Designing a minibinder against a betaproteobacterial ATPase with chaperone activity

Let's begin with the surface that the binder covers. It is mostly helical, a stretch of hydrophobic side chains bordered by charged ones, with a glycine-rich turn to one side. It belongs to our target, an ATPase with chaperone activity from Betaproteobacteria, of which we may be seeing a single domain.

Here is the target: MSESQSMPVPGSFLALYEHARHGPRVPMREIIERHEFCEDLAGMMREPARALLHEMGITESDVLERCHRGLLDPGSGLSRAEADWVVRRLAELLA

And here is the starting binder, 73 residues long: SEEARREFNMFIRMYQEFRRKFRRLLAKEEEEEEEEEEEDHDDDDDDIDELEEELRTIRRLFRKLFLEYFLSA

The two are predicted to dock like this:
């Protein structure tokens, strides 16, 4: 019930928004929203990614590569930078 | 397959919008609490239970779509 705590946005995620010099500033509220979504997505991928490892007998590296390829699909709605971040976070969660 | 890819991508976009709706509901409750201090609490319990059940359904669907997409690679 008390799961609605705001998470601090890590520097690795803040770095994705370093384009402020040449573009409109992204409000911090949006950065927080994007980070929460990416973190939640990585967390949701954890269990099925482990199922892939177990059922297919493939390496963690191969699972991560499949996930990265899928998230890079333009239809996912994730930027390339966000897809990269999610996969890195998933790798941490699988460790 | 192309269909599994499309379904997975659509789910990702829908889930993104679901989370934005959830955040708006929490922000709206904070504003209403400020304006209506003696609000009836029983009404909010049903909405929260519905959201929790929806989240469970969403996570089950995600697992299914994830496996369909990434097992067939």
């Amino acid at each position: 019930m008390s799961e609605s705590q705001s998470m601090p946005v890590p520097g690795s995620f803040l770095a994705l928004y370093e384009h402020a010099r040449h573009g409109p500033r992204v409000p911090m509220r949006e950065i927080i929203e994007r980070h929460e979504f990416c973190e939640d997505l990585a967390g949701m991928m954890r269990e099925p990614a482990r199922a892939l490892l177990h059922e297919m007998g493939i390496t963690e590296s191969d699972v991560l590569e499949r996930c990265h390829r899928g998230l890079l699909d333009p239809g996912s709605g994730l930027s390339r930078a966000e897809a990269d971040w999610v996969v890195r976070r998933l790798a941490e969660l699988l460790a | 397959s192309e269909e599994a890819r499309r379904e997975f991508n659509m789910f990702i976009r829908m889930y993104q919008e679901f989370r934005r709706k959830f955040r708006r509901l929490l922000a709206k409750e904070e504003e209403e609490e400020e304006e209506e201090e003696e609000e009836d609490h029983d009404d909010d319990d049903d909405d929260i239970d519905e959201l929790e059940e929806e989240l469970r359904t969403i996570r089950r669907l995600f697992r299914k779509l994830f496996l369909e997409y990434f097992l067939s690679a």

Every structure and outcome that follows is a model's prediction, untested by experiment.

The binder meets the target with two helices. The first runs past the target's Phe37 and Asp40 and the turn around Gly75, while the second lies across the target's Met44, Met45, Pro48 and Leu52. We compare each variant with the parent sequence, meaning the best design so far, and its swaps carry forward only if it improves on that parent.

1. We start with glutamine 16 to glutamate, arginine 19 to lysine, leucine 26 to glutamate and tyrosine 69 to lysine. Gln16 hydrogen-bonds to the target's Arg34, Arg19 pairs with its Asp40, and both touch its Phe37. Tyr69 rests on the target's Gly70, and Leu26 has no steady partner. The calculation strongly disfavors this variant. It finds no reliable bound arrangement, so we cannot trace the loss to any one swap.

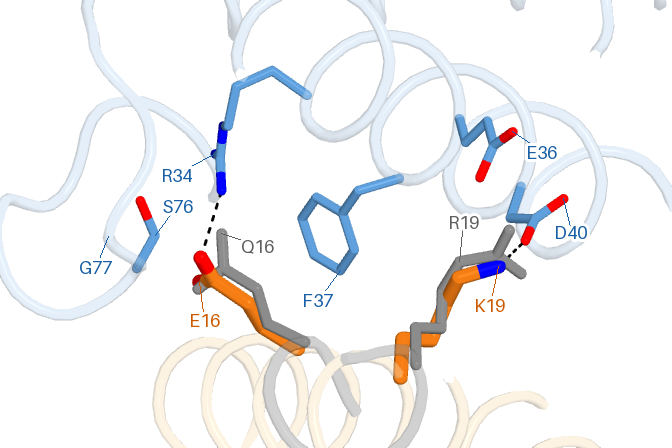
Glutamine 16 to glutamate and arginine 19 to lysine near target Arg34, Phe37 and Asp40, with old side chains gray, new ones orange and target residues blue. Here and below, any dashes link polar atoms that lie close in one sampled model; the description keeps to bonds found in a majority of the models.

2. Next come asparagine 9 to histidine and phenylalanine 62 to leucine. Asn9 hydrogen-bonds to the target's Asp73, and Phe62 sits against its Leu41, Met44 and Met45. The pair is predicted to weaken binding greatly, leaving the binder's placement uncertain. Leucine may cover the hydrophobic patch less well, or histidine may fit the turn poorly.

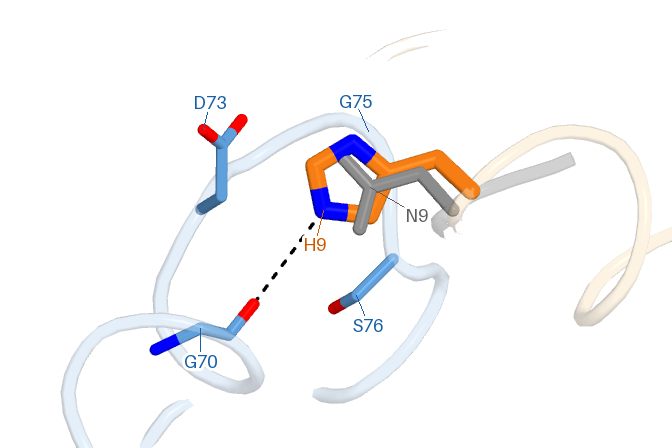
Asparagine 9 to histidine, beside target Asp73, Gly75 and Ser76.

3. Now take isoleucine 12 to leucine, phenylalanine 62 to isoleucine, leucine 67 to tryptophan and phenylalanine 70 to isoleucine. On the target, Ile12 touches Phe37, Phe62 the methionine patch, Leu67 Pro48 and Leu52, and Phe70 the surface around Cys67. Predicted binding is about unchanged. Ile62 keeps only the target's Met44, but Leu12 adds its Leu41 and Ser76, and Trp67 its Ala51, so gains may offset losses.

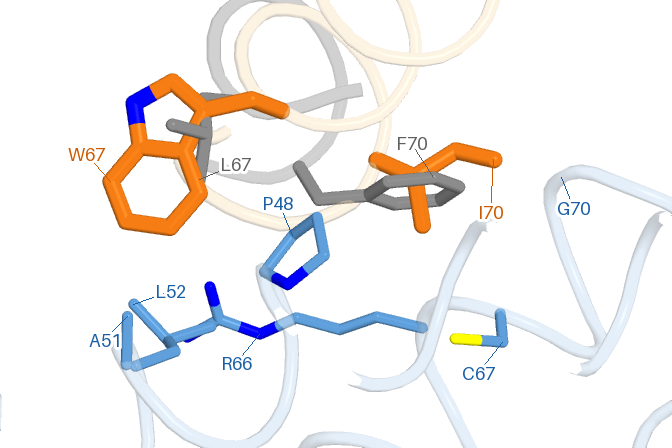
Phenylalanine 70 to isoleucine and leucine 67 to tryptophan, with target Pro48, Ala51, Leu52 and Cys67.

4. This variant changes asparagine 9 to arginine and glutamate 52 to arginine. Asn9 lies against the target's Asp73, Gly75 and Ser76, while the binder's Glu52 makes no lasting contact. The result is heavily disfavored, and no dependable complex emerges. You might expect arginine to pair with Asp73, but perhaps it is too long for this spot.

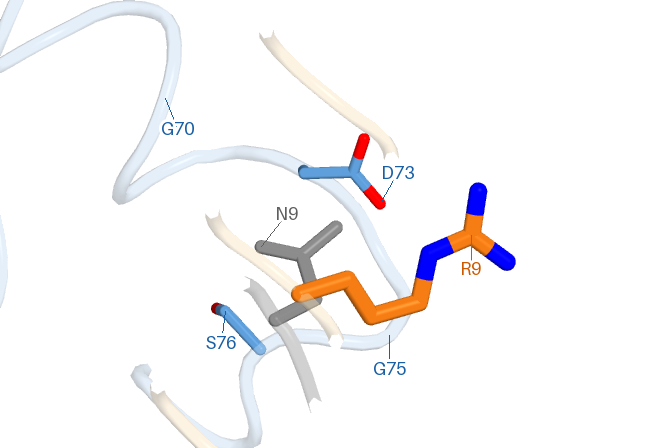
Asparagine 9 to arginine, near target Asp73 and Gly75.

5. Consider arginine 5 to glutamate with arginine 23 to serine. Both arginines form salt bridges, Arg5 with the target's Asp73 and Arg23 with its Glu33 and Glu36. Binding is predicted to weaken. The new contacts are uncertain, but removing positive charge and adding negative charge beside acidic target residues is a plausible cause.

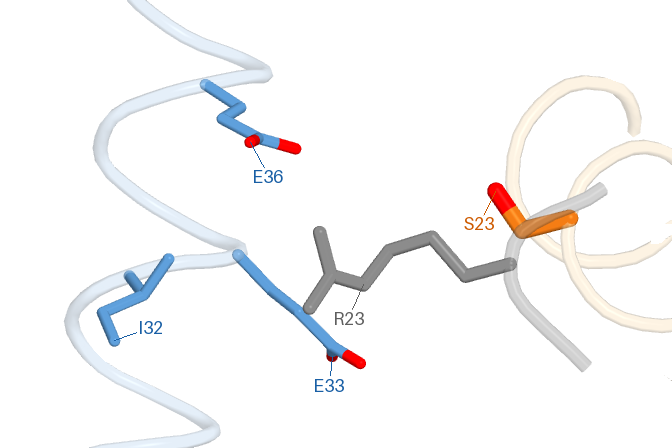
Arginine 23 to serine, near target Glu33 and Glu36.

6. Here we have arginine 5 to leucine, glutamate 52 to leucine, arginine 59 to histidine and phenylalanine 62 to leucine. Arg5 and Arg59 pair with the target's Asp73 and Asp40, Phe62 covers its methionine patch, and Glu52 has no regular partner. The calculation comes down firmly against this set and cannot settle on a placement. Leu62 has now appeared in two large losses, which makes it a suspect, though never in isolation.

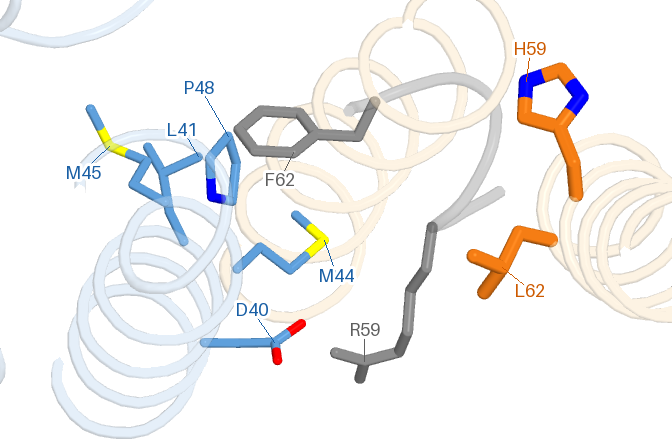
Phenylalanine 62 to leucine and arginine 59 to histidine, laid onto the earlier design's pose near target Asp40, Met44 and Met45.

7. We turn to isoleucine 12 to leucine and arginine 23 to lysine. Ile12 touches the target's Phe37, and Arg23 bridges its Glu33 and Glu36. This variant is favored by the calculation and becomes the parent sequence. Leu12 now meets the target's Ser76, and Lys23 keeps the bridge to Glu36. Both swaps preserve their chemical character, and the contacts alone don't explain the gain.

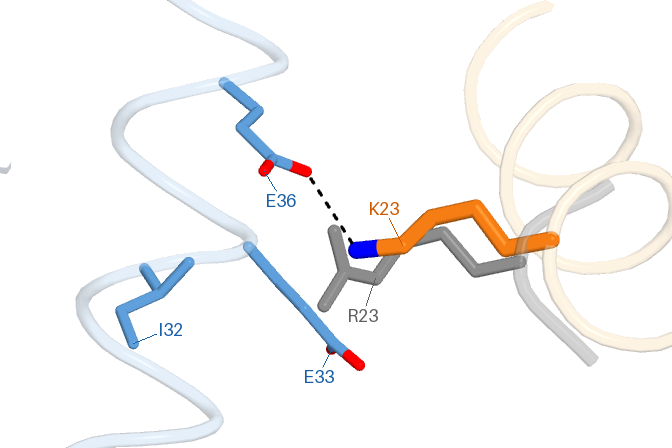
Arginine 23 to lysine, near target Glu33 and Glu36.

8. The next swaps are tyrosine 15 to arginine and glutamine 16 to valine. Tyr15 lies on the target's Phe37 and Met44 and hydrogen-bonds to its Asp40, while Gln16 bonds to its Arg34. Predicted binding falls sharply, with no trustworthy geometry to inspect. Giving up an aromatic ring and a neighboring hydrogen-bonding amide together probably costs too much.

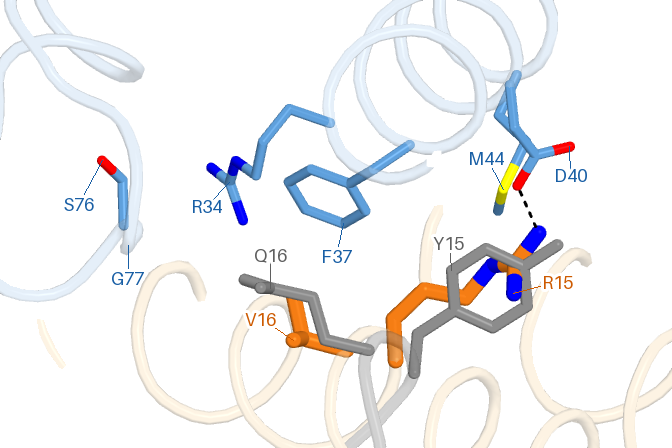
Tyrosine 15 to arginine and glutamine 16 to valine, with target Arg34, Phe37, Asp40 and Met44.

9. What about arginine 5 to leucine with phenylalanine 70 to valine? Arg5 pairs with the target's Asp73, and Phe70 lies over its Arg66, Cys67 and Gly70. The swaps are predicted to strengthen binding, and both carry forward. Leu5 touches the target's Gly70 and Asp73, while Val70 meets its Leu52 and retains a backbone hydrogen bond to Arg66. The binder's Tyr69 gains hydrogen bonds to the target's backbone at Arg66 and Gly70, so a smaller neighbor may let it settle better.

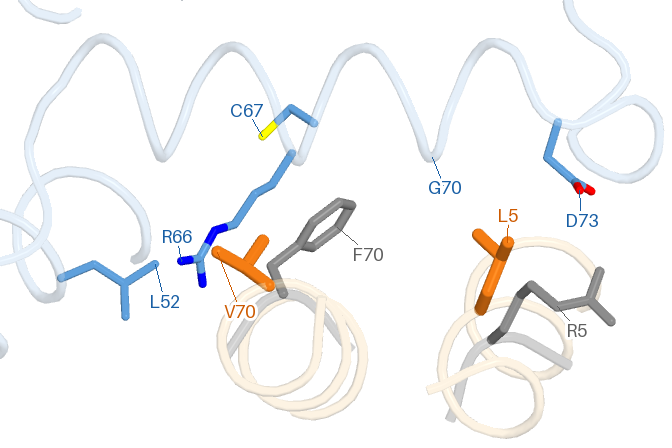
Phenylalanine 70 to valine and arginine 5 to leucine, with target Leu52, Arg66, Gly70 and Asp73.

10. Now we combine asparagine 9 to leucine, arginine 19 to histidine, alanine 27 to arginine and glutamate 29 to phenylalanine. Asn9 bonds to the target's Asp73 and Arg19 to its Asp40, while the other two have no steady contact. The calculation favors the combination, giving us a new parent sequence. Leu9 lies along the target's turn, His19 hydrogen-bonds to its Asp40, and Arg27 adds a salt bridge to its Glu36. Phe29 finds no partner, and Leu5 loses its contacts. The new bridge and the packing at the turn may both contribute.

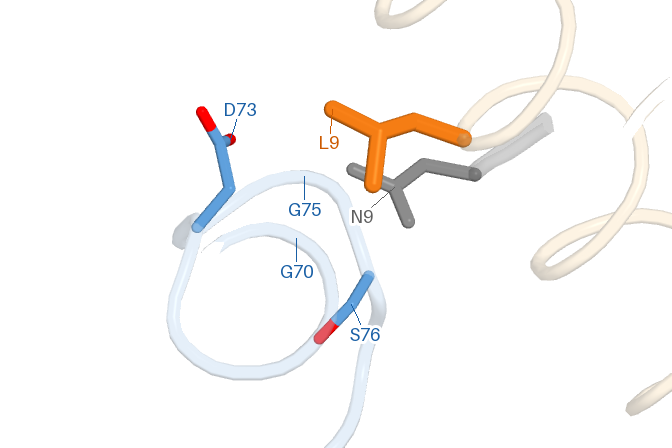
Asparagine 9 to leucine, beside target Asp73, Gly75 and Ser76.

11. Take tyrosine 15 to valine and leucine 71 to valine. Tyr15 covers the target's Phe37 and Met44, and Leu71 its Leu52 and Met56. This variant is disfavored by the calculation. Val15 only grazes its partners and Val71 keeps just Met56, suggesting that the shorter side chains lack the reach.

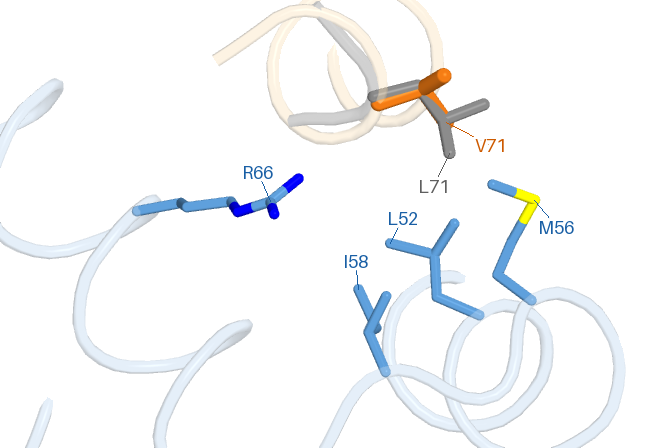
Leucine 71 to valine, near target Leu52 and Met56.

12. Next are leucine 26 to glutamate and threonine 57 to proline, at positions with no consistent target contact. The calculation is essentially indifferent, so the parent sequence stays. Neither new residue engages the target, which may explain the tolerance, although proline usually strains a helix.

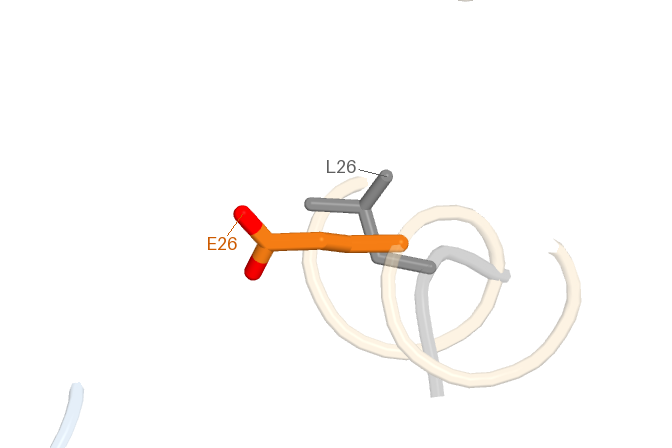
Leucine 26 to glutamate, with no target residue near enough to draw.

13. This time we change leucine 9 to glutamate and tyrosine 15 to glutamate. Leu9 rests on the target's Asp73, Gly75 and Ser76, and Tyr15 on its Phe37 and Met44. Much weaker binding is predicted, and the binder has no well-defined position. The likely trouble is that carboxylates replace nonpolar packing close to the target's own negative charges, Asp73 and Asp40.

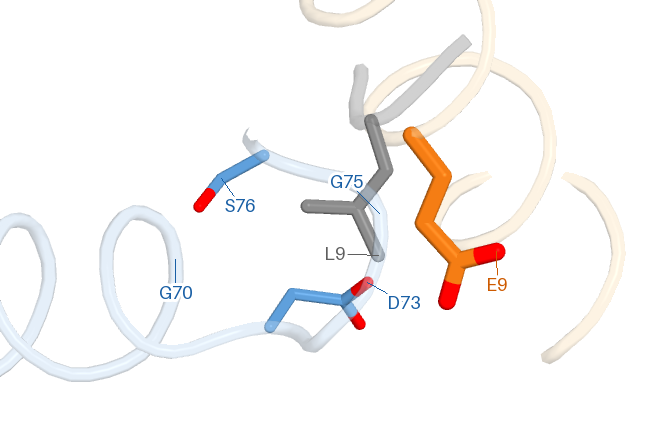
Leucine 9 to glutamate, near target Asp73 and Ser76.

14. We move to glutamine 16 to leucine and leucine 71 to methionine. Gln16 hydrogen-bonds to the target's Arg34 and the backbone of its Ser76, while Leu71 spans its Leu52 and Met56. The pair is predicted to weaken binding. Leu16 touches only the target's Phe37, Met71 only its Leu52, and the binder's Arg27 loses its salt bridge. Leucine cannot replace the amide's hydrogen bonds, which probably matters here.

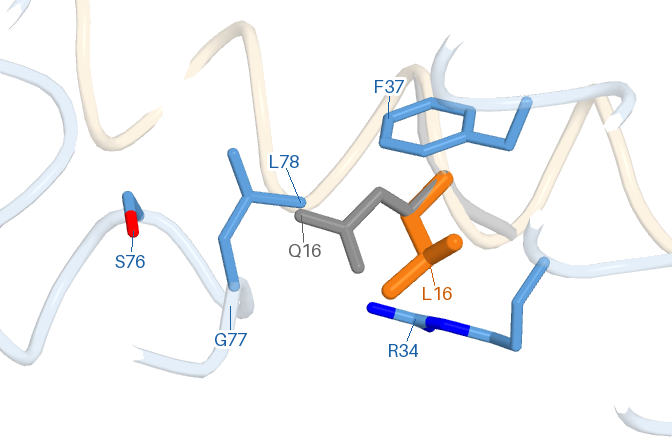
Glutamine 16 to leucine, with target Arg34, Phe37 and Ser76.

15. Consider leucine 9 to isoleucine and alanine 73 to glutamate. Leu9 sits on the target's turn, and Ala73, the binder's last residue, touches the target's Arg66. Computed binding holds about level, and neither swap is kept. Ile9 has the same partners as leucine, and Glu73 adds a salt bridge to the target's Arg69. A bridge at a chain end may be worth little, or be offset by packing lost at the binder's Leu12 and Arg13.

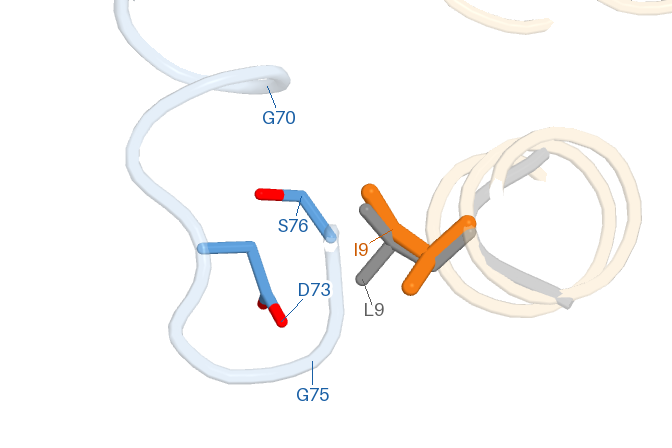
Leucine 9 to isoleucine, beside target Asp73, Gly75 and Ser76.

16. Here the swaps are tyrosine 15 to phenylalanine and leucine 71 to methionine. Tyr15 contacts the target's Phe37 and Met44, and Leu71 its Leu52 and Met56. The variant is neither favored nor disfavored. Phe15 keeps both partners, so the hydroxyl looks dispensable. Met71 again loses the target's Met56, now without evident cost, which points toward Leu16 as the problem in variant 14.

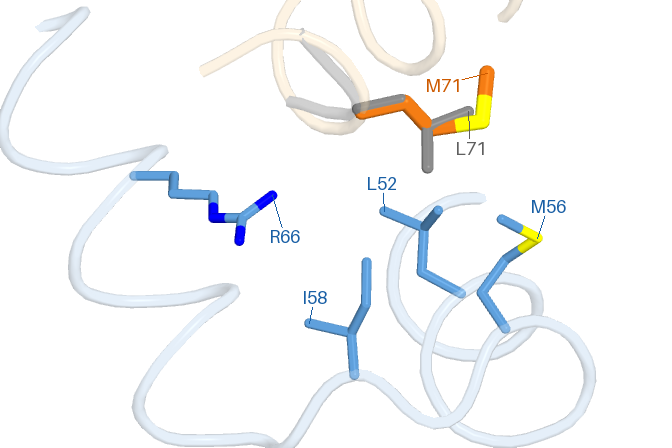
Leucine 71 to methionine, near target Leu52 and Met56.

17. Now try tyrosine 15 to isoleucine with leucine 67 to phenylalanine. Tyr15 lies against the target's Phe37 and Met44, and Leu67 against its Pro48 and Leu52. The calculation disfavors this by a wide margin. Yet both new residues keep those partners, and Phe67 adds the target's Ala51. The binder's Arg27 loses its bridge, but the contacts hardly explain so large a drop. Losing the flat ring at position 15 may be part of it.

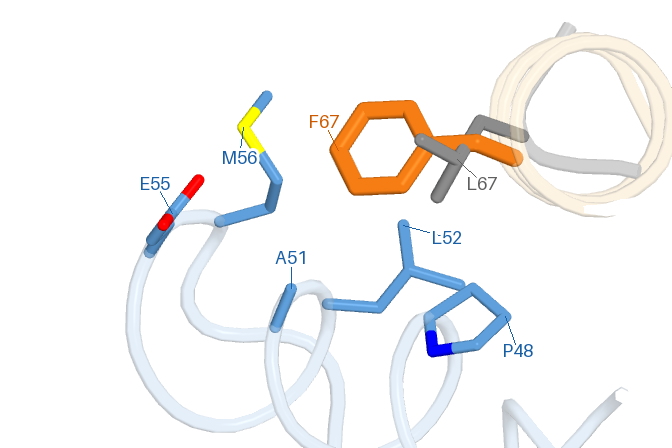
Leucine 67 to phenylalanine, with target Pro48, Ala51 and Leu52.

18. Next we have leucine 9 to phenylalanine and alanine 73 to leucine. Leu9 touches the target's turn, and Ala73 its Arg66. Binding is predicted to weaken substantially. Phe9 adds the target's Gly70 and Leu73 stays on Arg66, but the binder's Arg13 and Gln16 lose their respective links to Gly77 and Arg34. Perhaps the bulky ring nudges the first helix out of place.

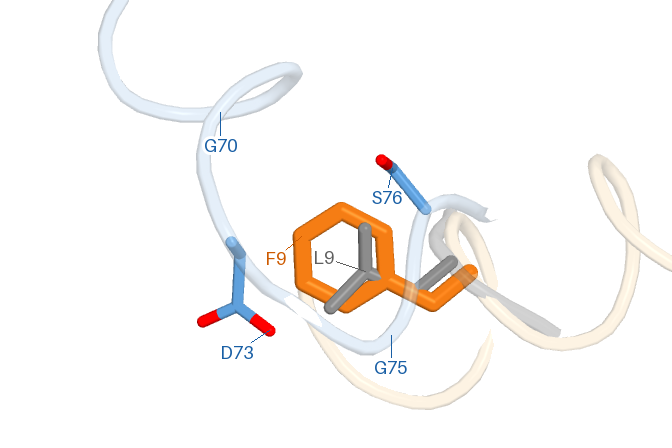
Leucine 9 to phenylalanine, beside target Gly70, Asp73 and Gly75.

19. This variant brings leucine 12 to isoleucine, arginine 13 to lysine, phenylalanine 62 to tyrosine and arginine 63 to methionine. Leu12 and Arg13 line the target's turn, Phe62 covers its methionine patch, and Arg63 pairs with its Glu47. The set is strongly disfavored by the calculation, and no convincing complex forms. A hydroxyl in the hydrophobic patch and the loss of a positive charge are both reasonable suspects.

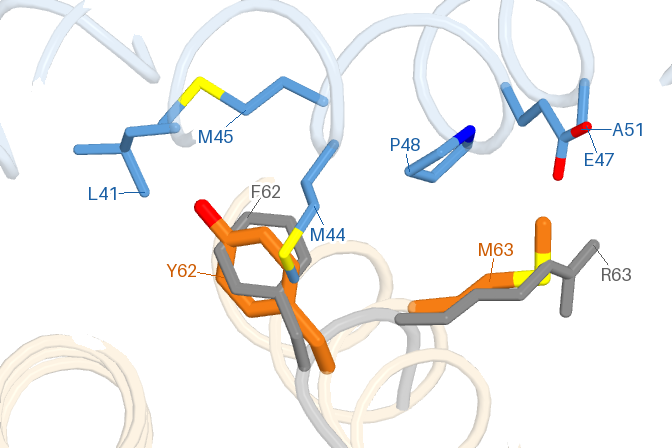
Phenylalanine 62 to tyrosine and arginine 63 to methionine, with target Leu41, Met44, Met45 and Glu47.

The best design overall is therefore variant 10, which also carries the swaps from variants 7 and 9 and is strongly favored over the start by the calculation.

Its sequence is: SEEALREFLMFLRMYQEFHRKFKRLLRKFEEEEEEEEEEDHDDDDDDIDELEEELRTIRRLFRKLFLEYVLSA

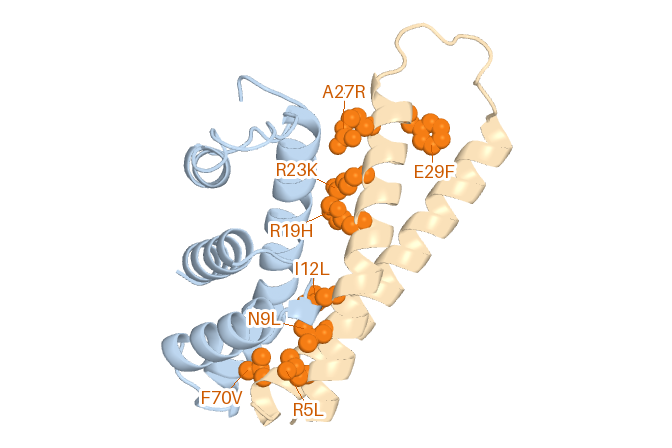
The final complex, with the target pale blue, the binder pale orange and side chains that differ from the start as orange spheres.

So what does this target want from a binder? Because the swaps always come in groups, our answers are inferences. On the binder's first helix, the predictions favor a medium-sized aliphatic residue at position 9, leucine at 12, an aromatic ring at 15 over the target's Phe37 and Met44, and glutamine at 16 for hydrogen bonds. Farther along, the binder's His19, Lys23 and Arg27 offer a hydrogen bond and positive charges to the target's Asp40 and Glu36.

On the second helix, the predictions favor hydrophobic cover from the target's Leu41 to its Met56, supplied by the binder's Phe62, Phe66, Leu67 and Leu71. They also favor keeping Arg63 opposite the target's Glu47, and a compact Val70 beside Tyr69, which bonds to the target's backbone. They argue against rings or charges at binder position 9, nonaromatic residues at 15, losing the amide at 16, leucine or tyrosine at 62, and acidic side chains facing the target's acidic border.